# Side-chain swaps in a nanobody against the protease Prp

The target is the ribosomal processing cysteine protease Prp from Eubacteriales: MTIIQIENDPGHYKLVAIGHAGRAEGEDGNLVCAAVSALTQTLVQFCRDRSSRIAQYNDRIGDADIYIRACTIRPDPEISGAFALVETGLRMVEKSNPGRIQIVGGESMHTE

The starting nanobody, numbered sequentially rather than by an antibody scheme: EVQLVESGGGLVQAGGSLRLSCVASGITIGNDLMAWYRQPPGNERDWVATIYGSIIDYADSVKGRFTVSRDNAKNTLYLQMNSLEPEDTATYYCWDFNYFIWGQGTLVTVSS

Backbone model:
Amino acid sequence: MTIIQIENDPGHYKLVAIGHAGRAEGEDGNLVCAAVSALTQTLVQFCRDRSSRIAQYNDRIGDADIYIRACTIRPDPEISGAFALVETGLRMVEKSNPGRIQIVGGESMHTE
Amino acid sequence: EVQLVESGGGLVQAGGSLRLSCVASGITIGNDLMAWYRQPPGNERDWVATIYGSIIDYADSVKGRFTVSRDNAKNTLYLQMNSLEPEDTATYYCWDFNYFIWGQGTLVTVSS
Repeated sequence: MTIIQIENDPGHYKLVAIGHAGRAEGEDGNLVCAAVSALTQTLVQFCRDRSSRIAQYNDRIGDADIYIRACTIRPDPEISGAFALVETGLRMVEKSNPGRIQIVGGESMHTE
Repeated sequence: EVQLVESGGGLVQAGGSLRLSCVASGITIGNDLMAWYRQPPGNERDWVATIYGSIIDYADSVKGRFTVSRDNAKNTLYLQMNSLEPEDTATYYCWDFNYFIWGQGTLVTVSS
């Protein structure tokens, strides 16, 4: 199962996707992993292309995990929009594939 | 200041067991999404296990041998490692998504 957590608050944008989604019986390849990878890696590239205006930037694309953190000095509507779009796509994948991916922790993102 | 401090690493014979601890200070880990990673000598850091509340998942290479647990009273994340193999030799790190912080790592060496 892939566990996903997303923070999209003013100036604080981060996402993690960890673990392999299990393959559905009879599935050729792993379509859920491909969909999650496309959405999450697109977000990473979008933010890399804009990294010069991101005050603190980290990303990783691993075999079984991906994460990105973008902290901006002021709220950034373009980056926030990208995170919102990717979250929408991930929630569509989750709804169509219960038990293979799970988005967790949505409303309790700031604790500092 | 917020810190994660790993401990419990050391030298162990193949087939042996170790229990790693990750003690958090300056924060309460609660039900945070947290993960164990490891970095074998001369290699990239790899994902090992993830915990979010009662949701737990493992990399295929450690599934059935490693167990993650959390003790909120001690503000500590654990990794129980059984049936250790030389390929498990690495520096082990804990990671917290909410604070986006890593520990300093603890070295595990498994001799054949």

Every structure and effect on binding described here comes from computation, not experiment.

## Round 1: F100L

Binder F100, in CDR3, rests against target N58, Y67 and R69. The F100L variant is predicted to bind far more weakly than the starting design, which remains the incumbent. No reliable pose emerges, suggesting that leucine cannot replace the flat aromatic face.

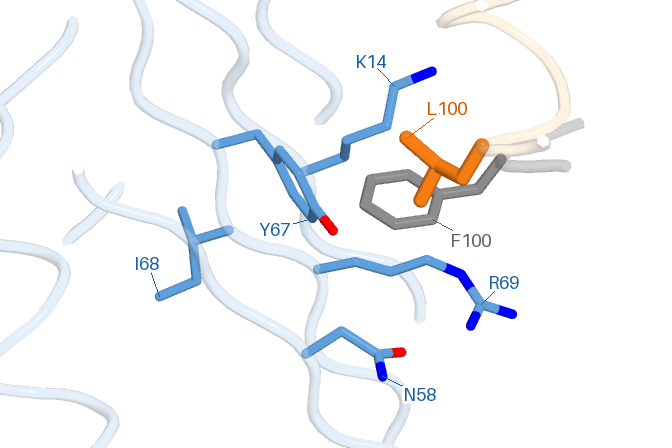
F100L near target N58, Y67 and R69, with the old side chain gray, the new one orange and target residues blue. Throughout, dashed lines are the polar contacts of just the one model drawn; the text follows the consensus of the predictions, so the two can differ.

## Round 2: Y99N

Binder Y99, also in CDR3, only grazes target K14. Predicted binding after Y99N is far weaker, so tyrosine stays. The variant cannot be placed with confidence. So light a contact does not explain the loss; perhaps the ring supports the loop's shape.

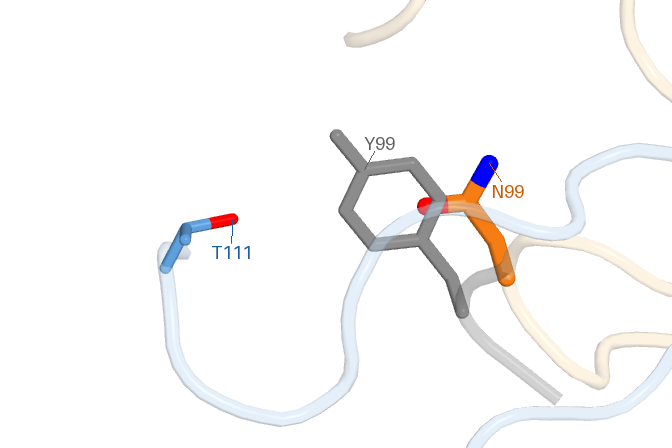
Y99N with target T111.

## Round 3: F100W

This swap enlarges the binder ring that meets target N58, Y67 and R69. For the binder carrying F100W, modelled association is favored, making it the incumbent. W100 keeps target Y67 and R69, leaves N58 and adds K14 and I68. Its broader ring probably helps by spanning more of the strand surface.

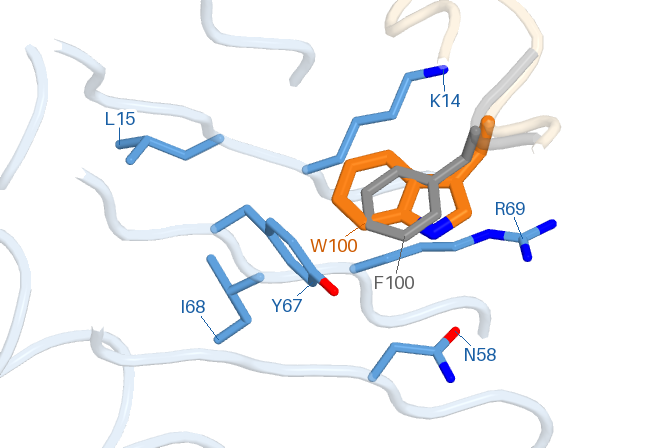
F100W among target K14, N58, Y67, I68 and R69.

## Round 4: W100Q

Binder W100 lies against target K14, Y67, I68 and R69. Owing to W100Q, the complex is predicted to weaken greatly, and tryptophan is retained. There is no dependable pose, plausibly because a flexible, polar amide covers this patch poorly.

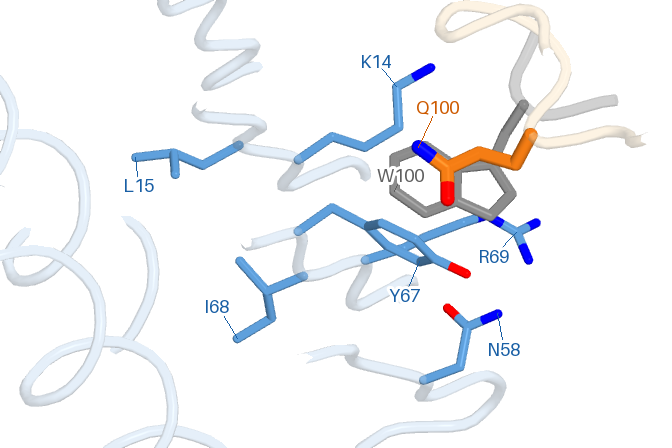
W100Q beside target K14, Y67, I68 and R69.

## Round 5: F97L

In the binder's CDR3, F97 contacts target Q5, K14, L15 and V16, with a backbone hydrogen bond to K14. The F97L variant is expected to bind far less tightly than the incumbent and is dropped. Its placement is uncertain. Leucine is also hydrophobic, so the ring's size and shape probably matter.

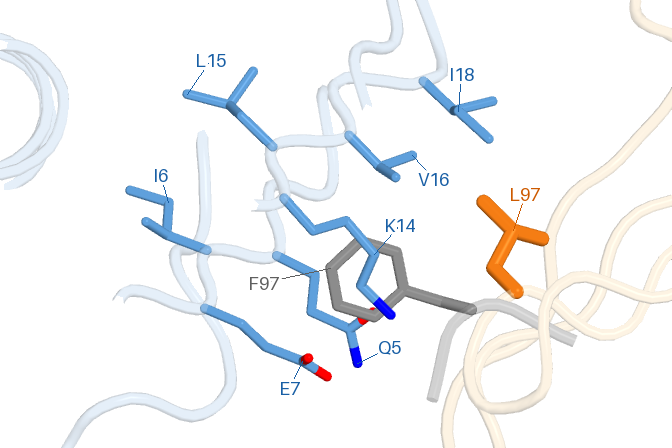
F97L near target Q5, K14, L15 and V16.

## Round 6: T50G

Binder T50, in CDR2, touches target I18. The T50G variant is predicted to show much weaker binding than the incumbent, so threonine remains. No convincing pose results. Removing the side chain may leave a gap or loosen the binder's backbone.

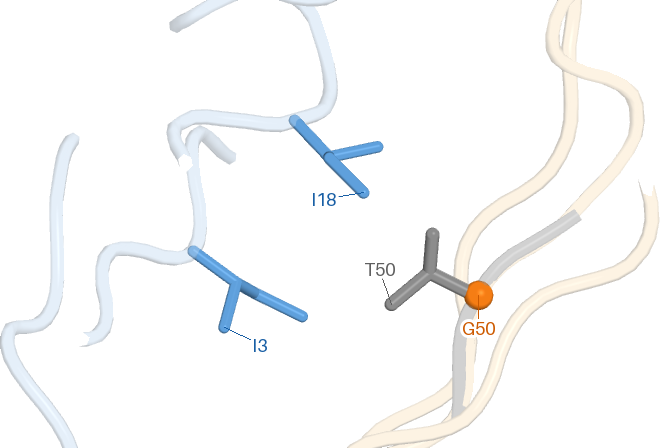
T50G laid onto the earlier design's pose, with target I3 and I18.

## Round 7: Y52F

Binder Y52, in CDR2, leans on target V104 and hydrogen-bonds to the backbone of G105. Computed binding after Y52F is weaker, and the incumbent stands. F52 still meets target V104 but loses the bond, which points to the missing hydroxyl as the likely cause.

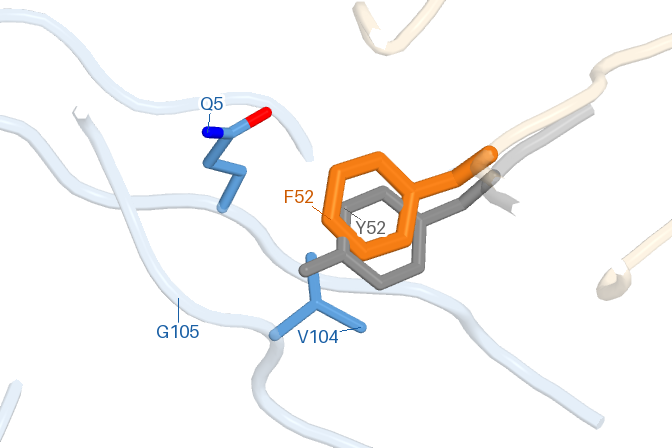
Y52F beside target Q5, V104 and G105.

## Round 8: Y52E

Glutamate replaces the binder tyrosine that engages target V104 and G105. For the binder carrying Y52E, predicted association is disfavored relative to the incumbent, which is kept. E52 retains only the contact with target V104. A charged carboxylate cannot donate a hydrogen bond as a hydroxyl can, which may explain the loss.

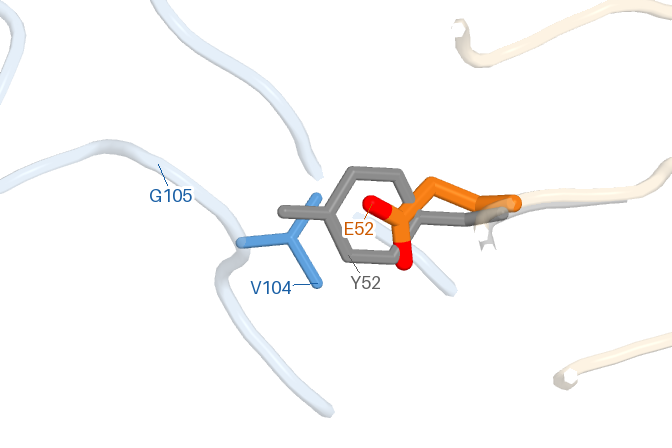
Y52E with target V104 and G105.

## Round 9: I55L

Binder I55, in CDR2, sits against target I3. Owing to I55L, the modelled complex strengthens, and I55L+F100W becomes the incumbent. L55 only brushes target M1, I3, Q102 and V104. These faint contacts do not explain the gain, though leucine's different branching may fit more comfortably.

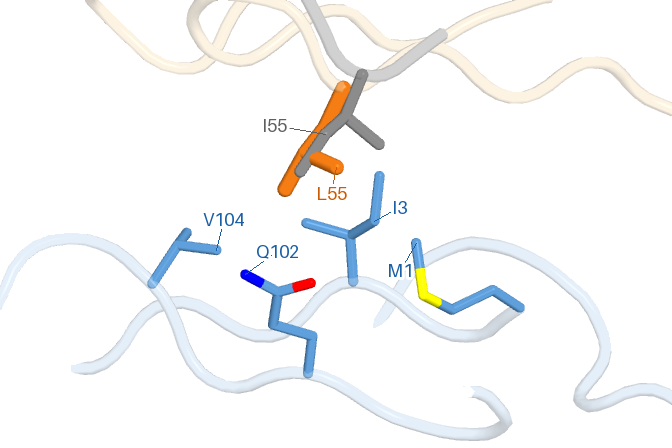
I55L among target M1, I3, Q102 and V104.

## Round 10: F97S

Serine replaces the binder ring lying across target Q5, K14, L15 and V16. By prediction, F97S should bind far less tightly than the incumbent, so it is discarded.

S97 keeps the backbone bond to target K14 and hydrogen-bonds to Q5, but the ring's packing is gone. Among other shifts, binder N98 loses its backbone bond to target K14. The added polar bond apparently cannot repay these losses.

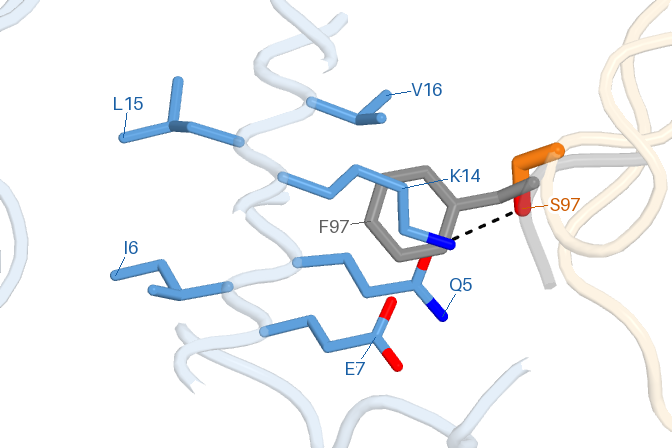
F97S near target Q5, K14, L15 and V16.

## Round 11: F97M

Methionine takes the place of binder F97, which covers target Q5 and K14 through V16. The F97M variant is expected to show far weaker binding, leaving the incumbent unchanged. It has no trustworthy pose; a flexible hydrophobic chain seems a poor substitute for a rigid ring.

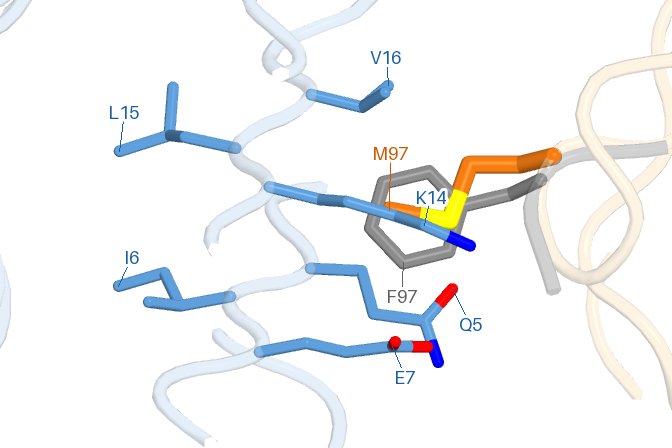
F97M beside target Q5, K14, L15 and V16.

## Round 12: F97N

Here binder F97, on the same target patch around Q5 and V16, becomes a small amide. Modelled binding after F97N is far weaker, so phenylalanine stays. The bound arrangement is unresolved, consistent with a need for aromatic packing.

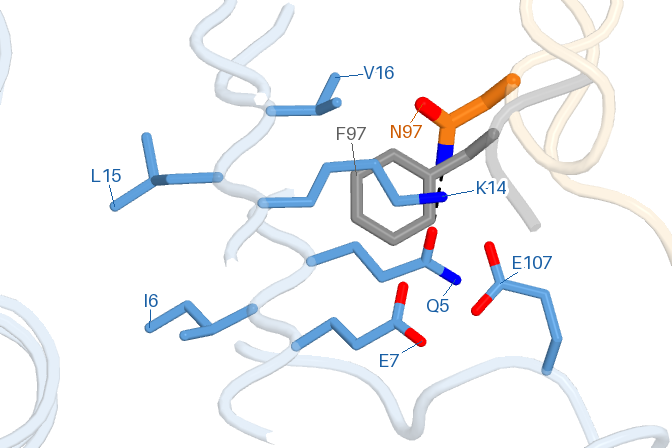
F97N with target Q5, K14, L15 and V16.

## Round 13: Y52W

Binder Y52, which touches target V104 and bonds to G105, receives a larger ring. For the binder carrying Y52W, computed association is strongly disfavored, and the incumbent holds. No reliable pose is found. Tryptophan lacks the hydroxyl and may also be too bulky beside this target loop.

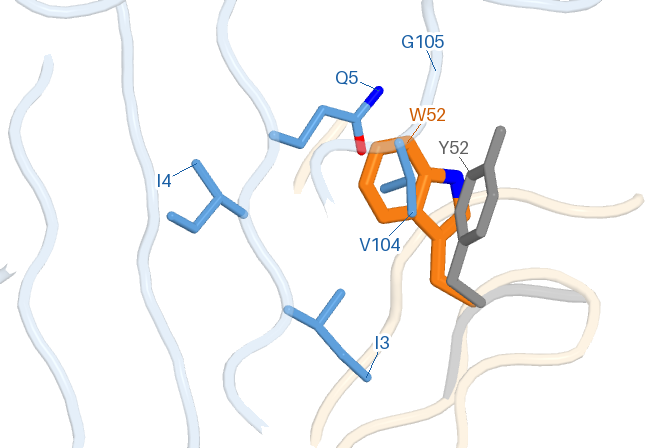
Y52W laid onto the earlier design's pose, with target I3, Q5, V104 and G105.

## Round 14: W100F

This swap restores the original phenylalanine where binder W100 meets target K14, Y67, I68 and R69. Owing to W100F, the predicted complex weakens, so W100 is kept. F100 holds target Y67, I68 and R69 but misses K14. That lost reach is the likely cost, even though binder L55 settles closer to target M1 and I3.

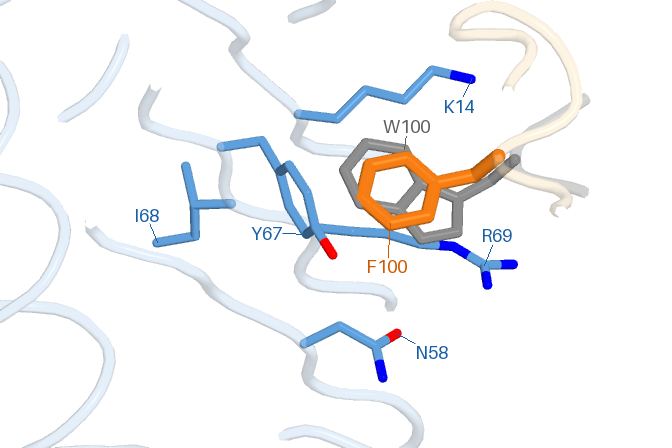
W100F near target K14, Y67, I68 and R69.

## Round 15: N98K

Binder N98, in CDR3, makes a backbone hydrogen bond to target K14. The N98K variant is predicted to bind more tightly, making I55L+N98K+F100W the incumbent.

K98 keeps the same bond. Elsewhere, binder L55 presses against target M1 and I3, binder T50 moves from target I18 to I3, and binder W47 leaves target D65. The lysine's own contacts do not explain the gain; a small shift in the binder's seating may contribute.

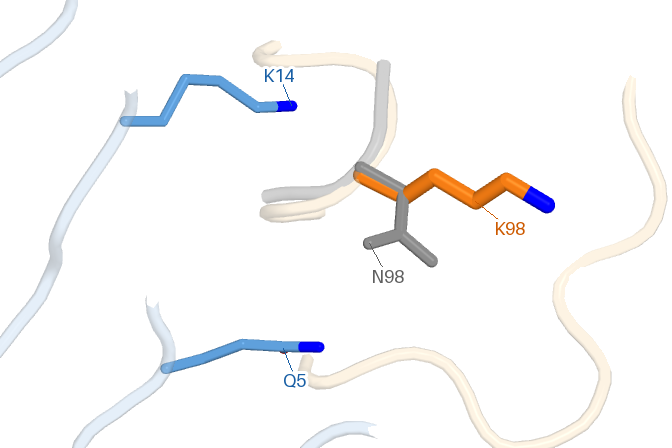
N98K with target Q5 and K14.

## Round 16: Y52F

Binder Y52 now rests on both target V104 and G105 and still bonds to the G105 backbone. The Y52F variant is expected to show weaker binding than the incumbent and is set aside. F52 preserves the packing without the bond, again implicating the hydroxyl, although binder L55 also loses target Q102 and binder W47 regains target D65.

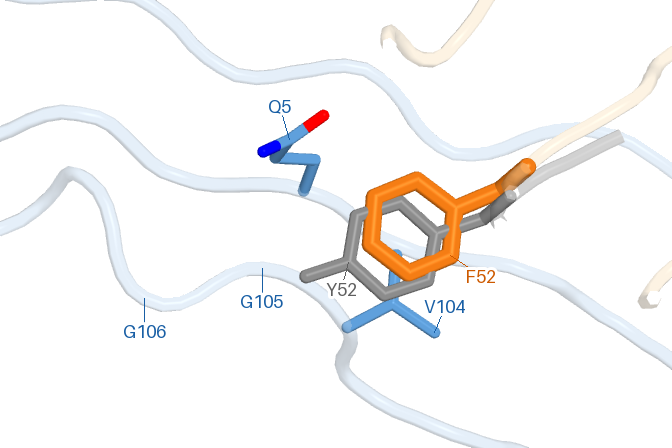
Y52F beside target V104, G105 and G106.

## Round 17: W100F

With K98 in place, binder W100 still contacts target K14, Y67, I68 and R69. Modelled binding after W100F is about the same, and the incumbent stays. This time F100 keeps all those partners, with small contact losses in CDR2. Reaching target K14 may therefore matter more than which of the two rings does it.

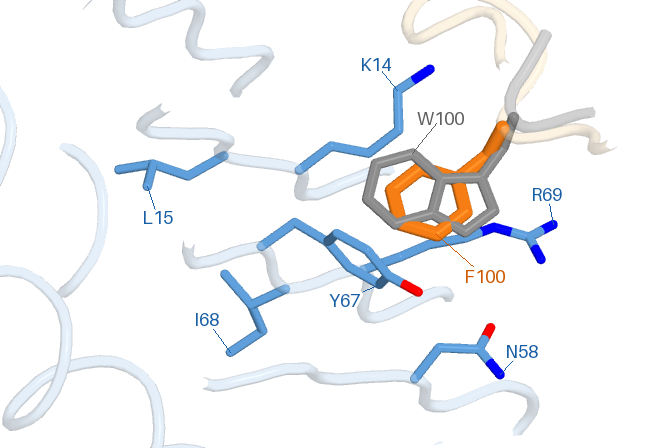
W100F among target K14, Y67, I68 and R69.

## Round 18: L55F

Binder L55 lies against target M1, I3 and Q102. For the binder carrying L55F, predicted association is on par with the incumbent, so leucine is retained. F55 keeps target M1 and I3 but loses Q102. Among other shifts, binder W47 regains target D65, and the gains and losses seem to cancel.

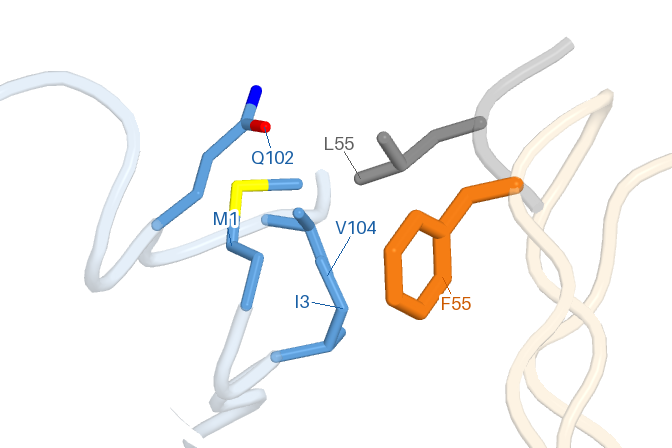
L55F near target M1, I3, Q102 and V104.

## The final design: I55L+N98K+F100W

The best design has a confidently modelled interface and is predicted to bind far better than the start: EVQLVESGGGLVQAGGSLRLSCVASGITIGNDLMAWYRQPPGNERDWVATIYGSLIDYADSVKGRFTVSRDNAKNTLYLQMNSLEPEDTATYYCWDFKYWIWGQGTLVTVSS

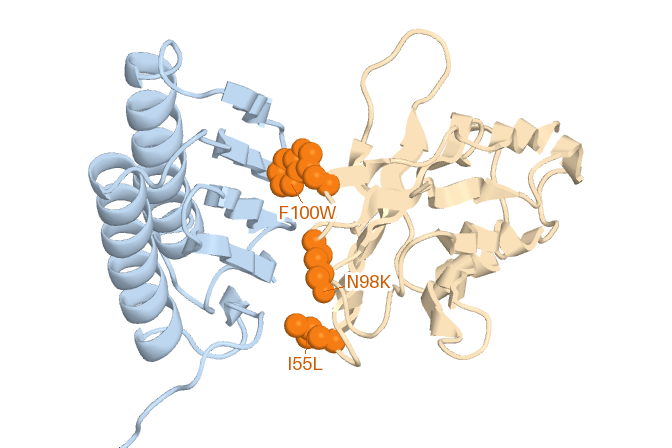
The final complex, with the target pale blue, the binder pale orange and the side chains from I55L+N98K+F100W as orange spheres.

## What Prp wants from a binder

The predictions favor aromatic CDR3 side chains against the target's strands. Binder position 97 wants phenylalanine over target Q5, K14, L15 and V16. Binder position 100 wants a ring spanning target K14 and Y67 through R69: tryptophan does so consistently, while phenylalanine matches it only in the design with K98. Lysine is favored over asparagine at binder position 98, for reasons that remain unclear.

In CDR2, the predictions favor Y52, probably for its hydrogen bond to the target's G105 backbone. Binder position 55 suits leucine better than isoleucine near target M1 and I3, and phenylalanine does about as well as leucine.

Untested binder residues complete the modelled interface. Y37, W95 and W102 gather on target Y67, L33 meets target Q5 and V16, and W47 covers target I18, G19 and A64. Binder Y37, R45 and D57 also contribute hydrogen bonds.

The predictions argue against nonaromatic residues at binder positions 97 and 100, against phenylalanine, glutamate or tryptophan at 52, and against T50G and Y99N. Even a residue that hardly meets the target can be costly to replace.